Stepwise editing of a minibinder against a bacterial glucose-6-phosphate isomerase

The target was a bacterial glucose-6-phosphate isomerase, with the sequence: MASEPKVTDLQKDGKYQPILEGAPQTCGMRSGRVRLEKGETCGEHSTKSHEETLVFLAGSGQALLGEDRKPYEVGEGKVCYIPPHTLHDIKNTGKTPLVYIFCVAPVQEELEDKQ

The starting design was a 74-residue minibinder: GLLAFLLSFFESPRARADFRDVYEDFRRYLRRSGNPSEDAVEFYLERRLHRFAGYLSEEKREEIMREMIAAALV

Co-folded model of the target and the binder:
């Protein structure tokens, strides 16, 4: 029932490694490790009633943020904050794998039971 | 429709709301990505559907993925 502390190794291989699934495993936070090969994207989606931070571990690429898809350079050593209700995509524009961790947490509106 | 069918897999109102969000994003992804390959669609869905591992068996999640991939390729 109650969430418990957890330490997880990051896997070097594979396109995706789930880390935190959200409720009920956690109080709402989700996390995973994404590895994009040259030219790949994570696929466009919205943060909705969550906020997101991306921590980039290797490679270089672009975060395409907002309805106008404004490009921001991302890659090793960068952290990208994405506020709620923000359309975004991540693209590997470099020659080596782009690797990052995403962490997504619900905001006040999501935590309220409106159902 | 397809969404109504897929929502029938979920019993929790919270999970249904989350799935509607995922479905909406998927529709937008398909429309704006042009003609994504089946492999790209599968990679997208694997990541987006894994959040439901606590609500649905692997078999049911795979069935949902197959239906969504089939709809994407039409």

All structures and binding effects described here were predicted by computation, and none was measured.

The first step made D25E+R28K+R48N, and the predicted result was a large drop in binding. In the binder's second helix, D25 had lain against target H45, hydrogen-bonded to the backbone of S46 and formed a salt bridge with K48, while binder R28 paired with target E44 and E67 and touched L87. Binder R48, in the third helix, also met target H45. The variant could not be placed reliably. D25E and R28K preserved charge, so side-chain geometry may have mattered, although R48N could equally have been responsible. The starting design remained the parent, the best design so far.

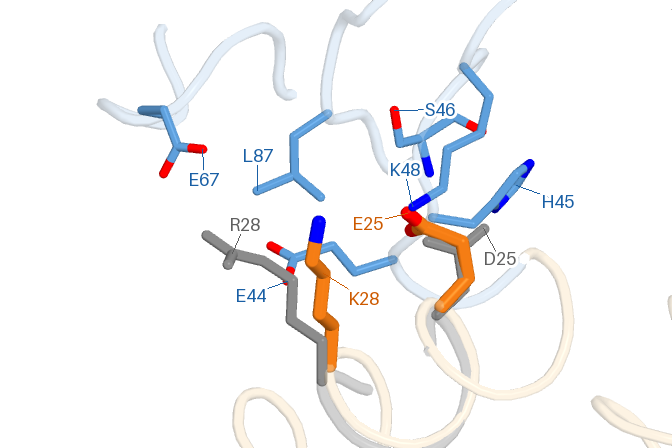
D25E and R28K laid onto the parent's pose near target E44, H45, K48 and E67, with old side chains gray, new ones orange and target residues blue. Only one of the repeated predictions is pictured each time, with dashes for its possible hydrogen bonds; the text counts only contacts that most of the models share.

D21E+F43L+R51M was a modelled loss for binding and was discarded. Binder D21 had rested on target K48, binder F43 on target K15 and L36, and binder R51 on target R30. No dependable pose emerged. Leucine may have covered less surface than the phenylalanine ring, but the three effects could not be separated.

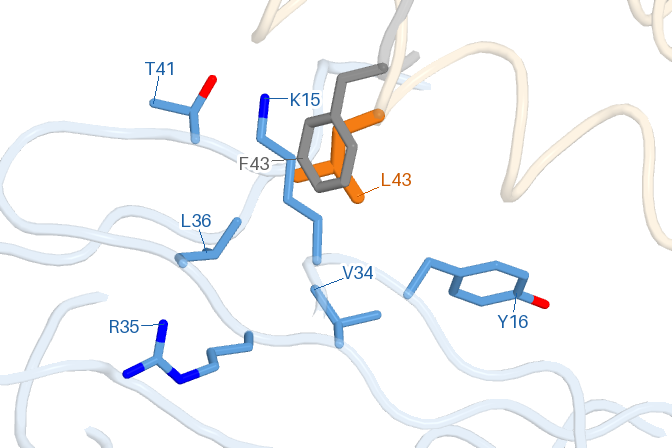
F43L near target K15, Y16 and L36.

R51N alone ranked as a predicted upgrade and gave a new parent. At the end of the binder's third helix, arginine had pressed one positive charge against another, target R30. Asparagine kept the contact without the charge. Binder R48 also ceased to crowd target R30, and binder F43 reached target Y16. Relief of electrostatic repulsion was the likely explanation.

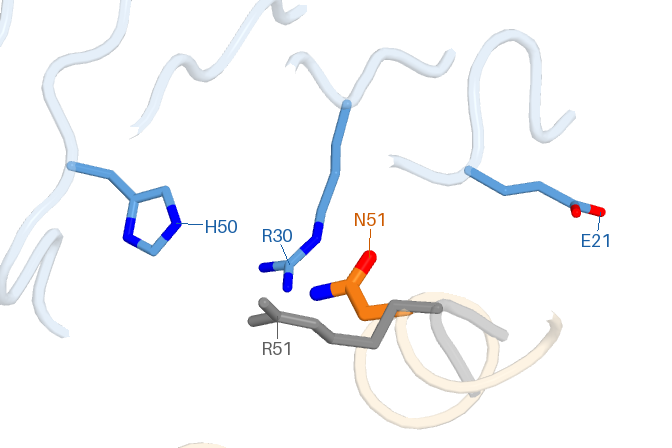
R51N near target E21 and R30.

Carrying R47I+R48Q+H50D, the design was expected to bind more strongly than the parent, and all three third-helix edits were kept. Binder I47 stayed on target Y16 but gave up the arginine's packing and hydrogen bond with C42, while binder Q48 still lay against target H45. Binder H50 had touched target P18 and E21; D50 instead packed against and hydrogen-bonded to Y16 and formed a salt bridge with R30. Binder F43 lost its contact with target Y16. Removing two positive charges and adding a negative one plausibly suited the surroundings of target R30, though no single edit could be credited.

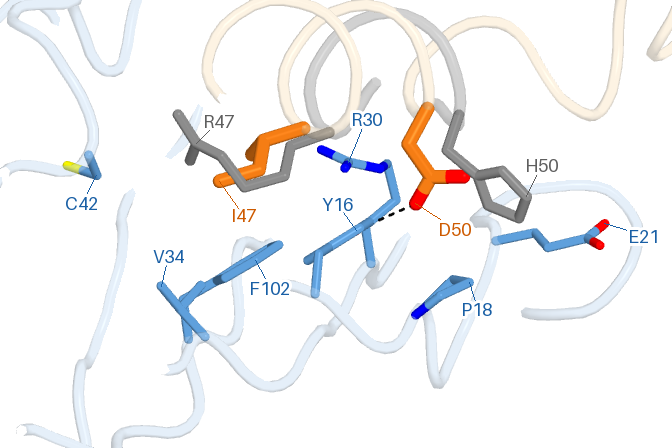
R47I and H50D near target Y16, P18, R30 and C42.

For R16K+S37T+M65A, the prediction was enhanced binding, and the variant became the parent. These positions lay in the binder's second helix, a loop and the fourth helix, respectively. None had a persistent contact with the target before or after, so the contacts did not explain the gain.

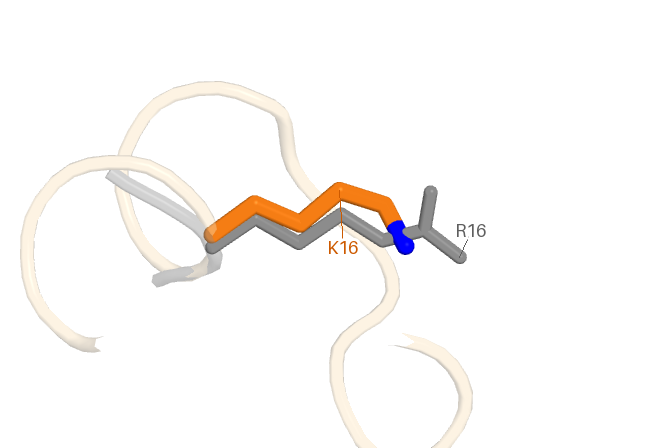
R16K, with no target residue close enough to be drawn.

D39W amounted to a large computed loss and was rejected. Binder D39, early in the third helix, had only grazed target K15, yet the tryptophan variant had no reliable pose. The bulky ring may have been hard to accommodate, or the acid may have helped through attraction to the lysine or by stabilizing the start of the helix.

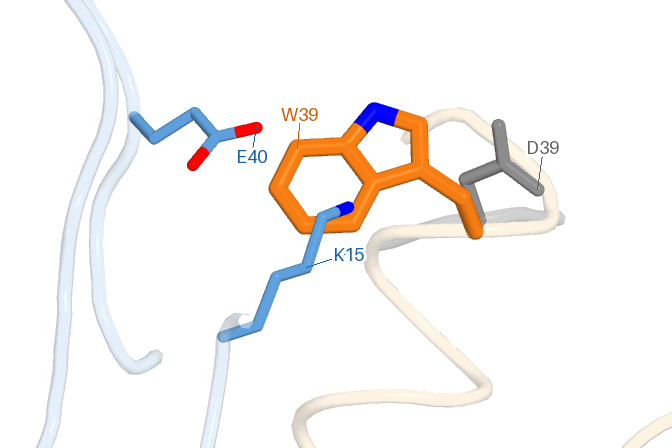
D39W laid onto the parent's pose near target K15 and E40.

R14H+R28D+Q48N was modelled as a severe downgrade, with no credible placement, and the parent stood. Binder R14 had no lasting target contact, whereas binder R28 lay on target L87 and binder Q48 on target H45. Aspartate at 28 shortened the side chain and put a negative charge near the target acids E44 and E67, which could have repelled it. Asparagine at 48 may also have fallen short of target H45.

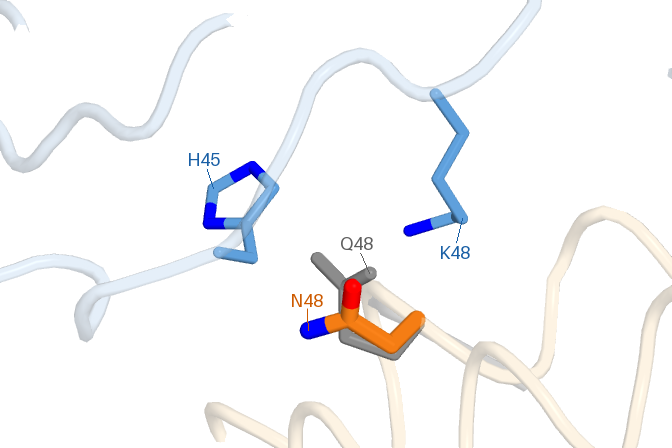
Q48N laid onto the parent's pose near target H45 and K48.

With D25T+Y29K+E46F, the design was predicted to be a far weaker binder than the parent and was dropped. Threonine could not reproduce the salt bridge from binder D25 to target K48. Lysine replaced the ring of binder Y29, which had covered target G43, where the absence of a side chain lets a flat group approach the backbone. Binder E46 had leaned on target Y16. The variant's pose was too uncertain to show which change mattered.

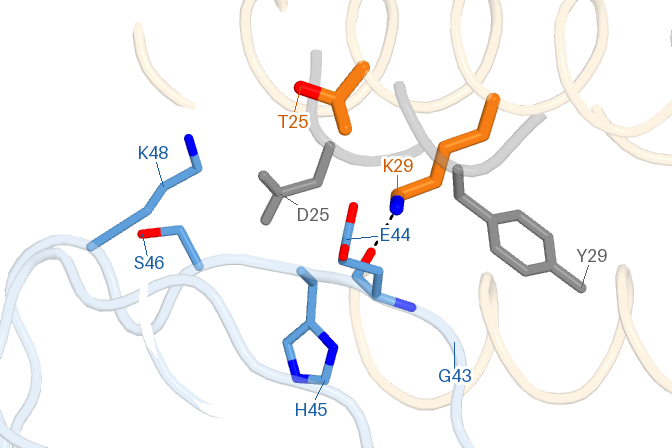
D25T and Y29K near target G43, H45, S46 and K48.

The next step, Y44D+D50W, sharply reduced predicted binding and was not retained. Binder Y44 had packed on target G43 and H45 and hydrogen-bonded to the backbone of E44, a reach that aspartate lacks. Tryptophan removed the acid through which binder D50 engaged target Y16 and R30. Disturbing both patches at once plausibly explained the absence of a settled pose.

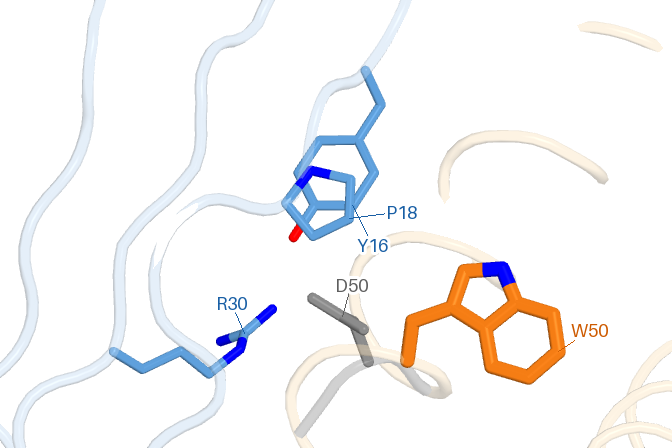
D50W laid onto the parent's pose near target Y16, P18 and R30.

In the model, R32A+Q48T was a heavy loss for binding, and it too was set aside. Binder R32 had packed against target E44 and formed a salt bridge with it, despite lying near the positive target R69. Alanine could supply neither interaction, and the short, branched threonine may have fitted target H45 less well than binder Q48 did. No trustworthy pose was obtained.

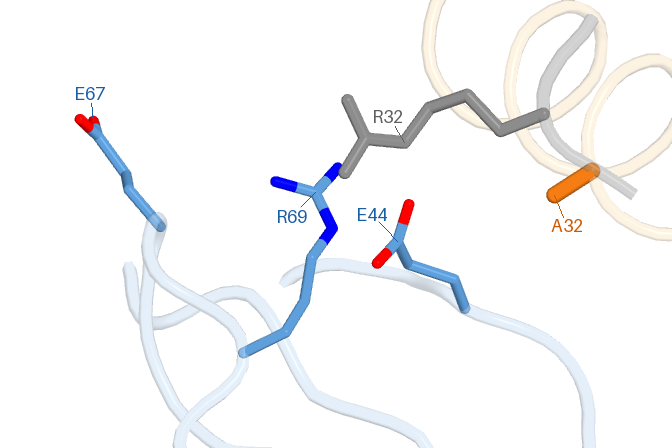
R32A near target E44, E67 and R69.

R14I+D39N+I47L counted as a major predicted downgrade, leaving the parent unchanged. Binder R14 and D39 had little or no contact with the target, but binder I47 sat on target Y16 and hydrogen-bonded through its backbone to R30. The variant could not be positioned with confidence. Because leucine differs from isoleucine only in branching, a shape requirement at 47 was possible, although the two peripheral edits could not be excluded.

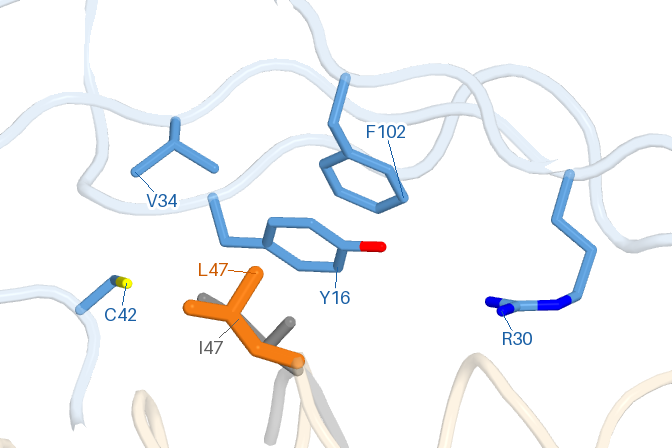
I47L near target Y16, R30 and V34.

Bearing D25Q+R32Q, the design was expected to bind much more weakly than the parent, and neither edit was kept. Glutamine can form hydrogen bonds but has no charge, so it could replace neither the salt bridge from binder D25 to target K48 nor that from binder R32 to target E44. The lack of a reliable pose suggested that at least one of these pairings was important.

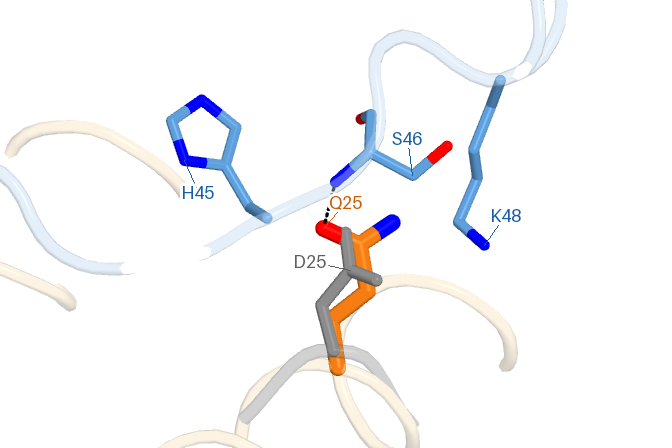
D25Q near target H45, S46 and K48.

The computed verdict on D25L+R32I+E46D was greatly reduced binding, and the parent was retained. The same two salt-bridging binder residues became hydrophobic, and binder E46, which touched target Y16, was shortened. Again no convincing pose resulted. Nonpolar side chains would have left target K48, E44 and the S46 backbone without these polar partners, a likely source of the loss.

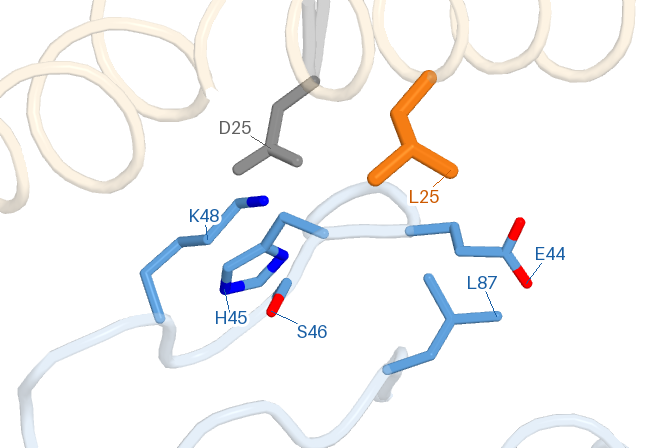
D25L near target H45, S46 and K48.

D21G+N51Q was a predicted gain for binding and became the parent. Binder D21 had packed on target K48, which glycine only brushed. Binder N51, by then hydrogen-bonded to target R30, gave way to a glutamine that packed against it, and binder I47 gained a contact with target V34. The third helix may have settled more closely onto the target's strands, but either edit could have caused this.

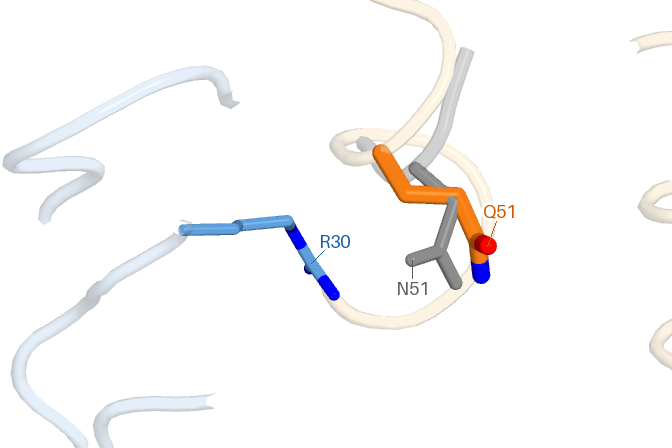
N51Q beside target R30.

G21E+D25L+Y29R emerged as a steep modelled downgrade and was discarded. Glutamate offered a possible partner for target K48, but leucine removed the salt bridge and hydrogen bond of binder D25, and arginine replaced the binder Y29 ring over target G43. The variant had no dependable pose. An acid at 21 apparently could not compensate for the other two changes.

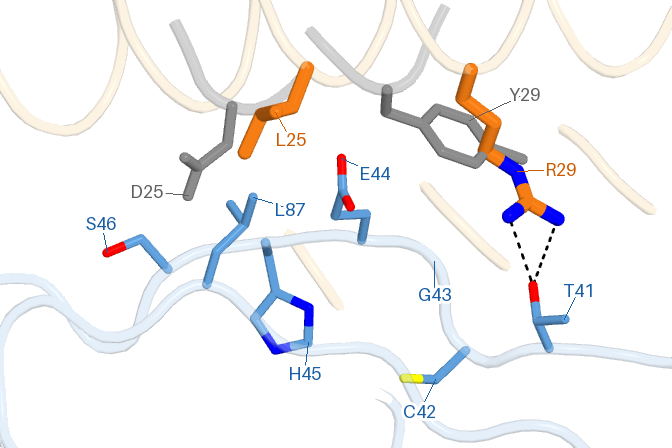
D25L and Y29R near target G43, H45 and S46.

Carrying G21A+Q51I+Y55I, the design was probably a weaker binder than the parent by prediction, and it was not adopted. Binder A21 regained packing on target K48, and binder I51 still touched target R30. However, the faint contact between the binder's loop residue Y55 and target A23 vanished, as did that between binder I47 and target V34. A branched hydrophobe may have suited target R30 less well than an amide, though this edit was not isolated.

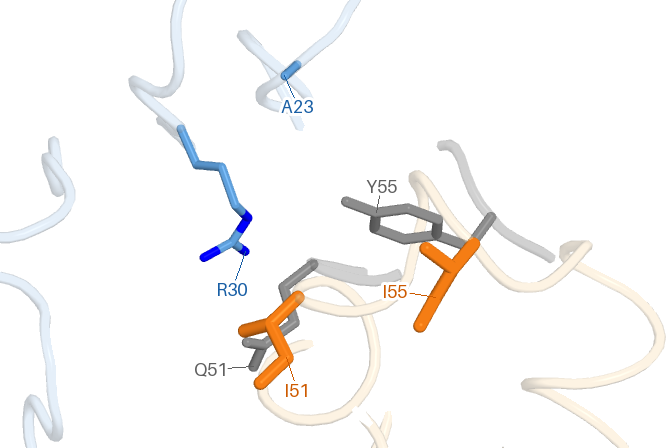
Q51I and Y55I near target A23 and R30.

D39S+I47M was called as reducing predicted binding, so the parent stayed. Binder position 39 had no stable contact in either form. Binder M47 kept target Y16 and V34 and added C42, and binder F43 reached target Y16. However, the backbone hydrogen bond from binder position 47 to target R30 disappeared, and binder D50 came near the like-charged target E21. These polar costs may have outweighed the extra packing, unless the loss arose from D39S.

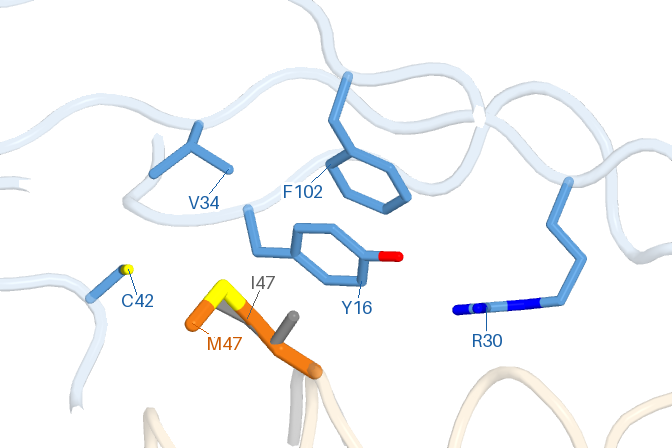
I47M near target Y16, R30, V34 and C42.

E38R+D50S+E58K made no appreciable difference to modelled binding and did not displace the parent. Binder positions 38 and 58 stayed clear of the target. Binder S50 lost the aspartate's contact with target P18 and its salt bridge to R30, but hydrogen-bonded to both Y16 and R30 and still packed on Y16. A small hydrogen-bonding residue therefore seemed sufficient here, at least alongside the two charge reversals.

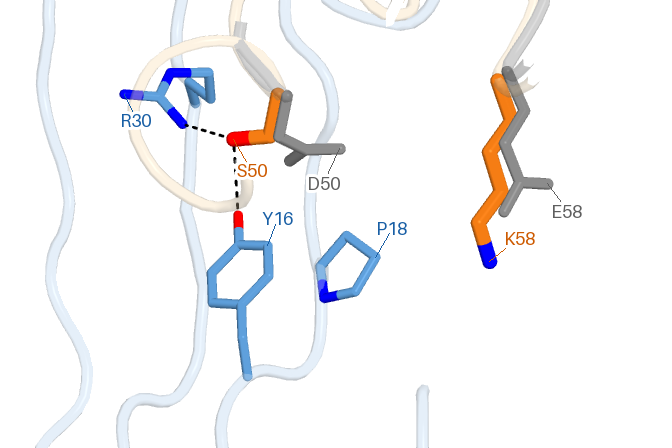
D50S and E58K, with target Y16, P18 and R30.

The best design overall was the one produced by D21G+N51Q. It differed from the start by R16K+D21G+S37T+R47I+R48Q+H50D+R51Q+M65A, had a confidently modelled interface and was predicted to bind far better. Its sequence was: GLLAFLLSFFESPRAKADFRGVYEDFRRYLRRSGNPTEDAVEFYLEIQLDQFAGYLSEEKREEIAREMIAAALV

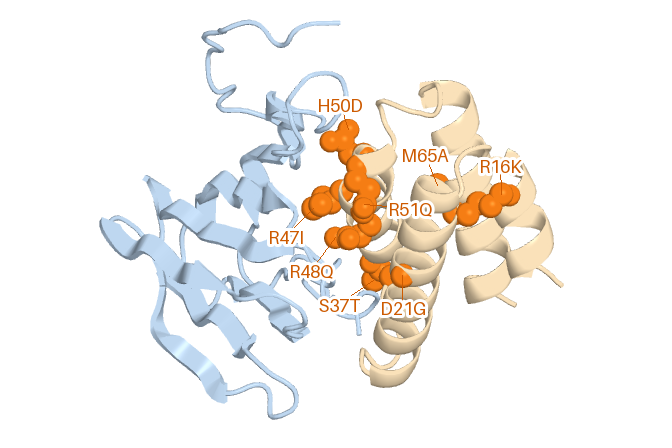
The final complex, with the target pale blue, the binder pale orange and side chains that differ from the start shown as orange spheres.

Taken together, the predictions favored a binder that engaged two neighboring patches. The target loop from G43 to K48 was served by aspartate at binder position 25, arginine at 32, tyrosines at 29 and 44 and glutamine at 48, with binder R28 on target L87 nearby. Every variant that altered 25, 28, 29, 32 or 44 fared much worse, although each carried other edits. On the patch around target Y16 and R30, the preferred binder residues were phenylalanine at 43 against target K15 and L36, glutamate at 46 and isoleucine at 47 against Y16, a small hydrogen-bonding aspartate or serine at 50, and a neutral amide at 51. The predictions argued against positive charge facing target R30, tryptophan at binder position 39, and giving up the second helix's salt bridges to target K48 and E44.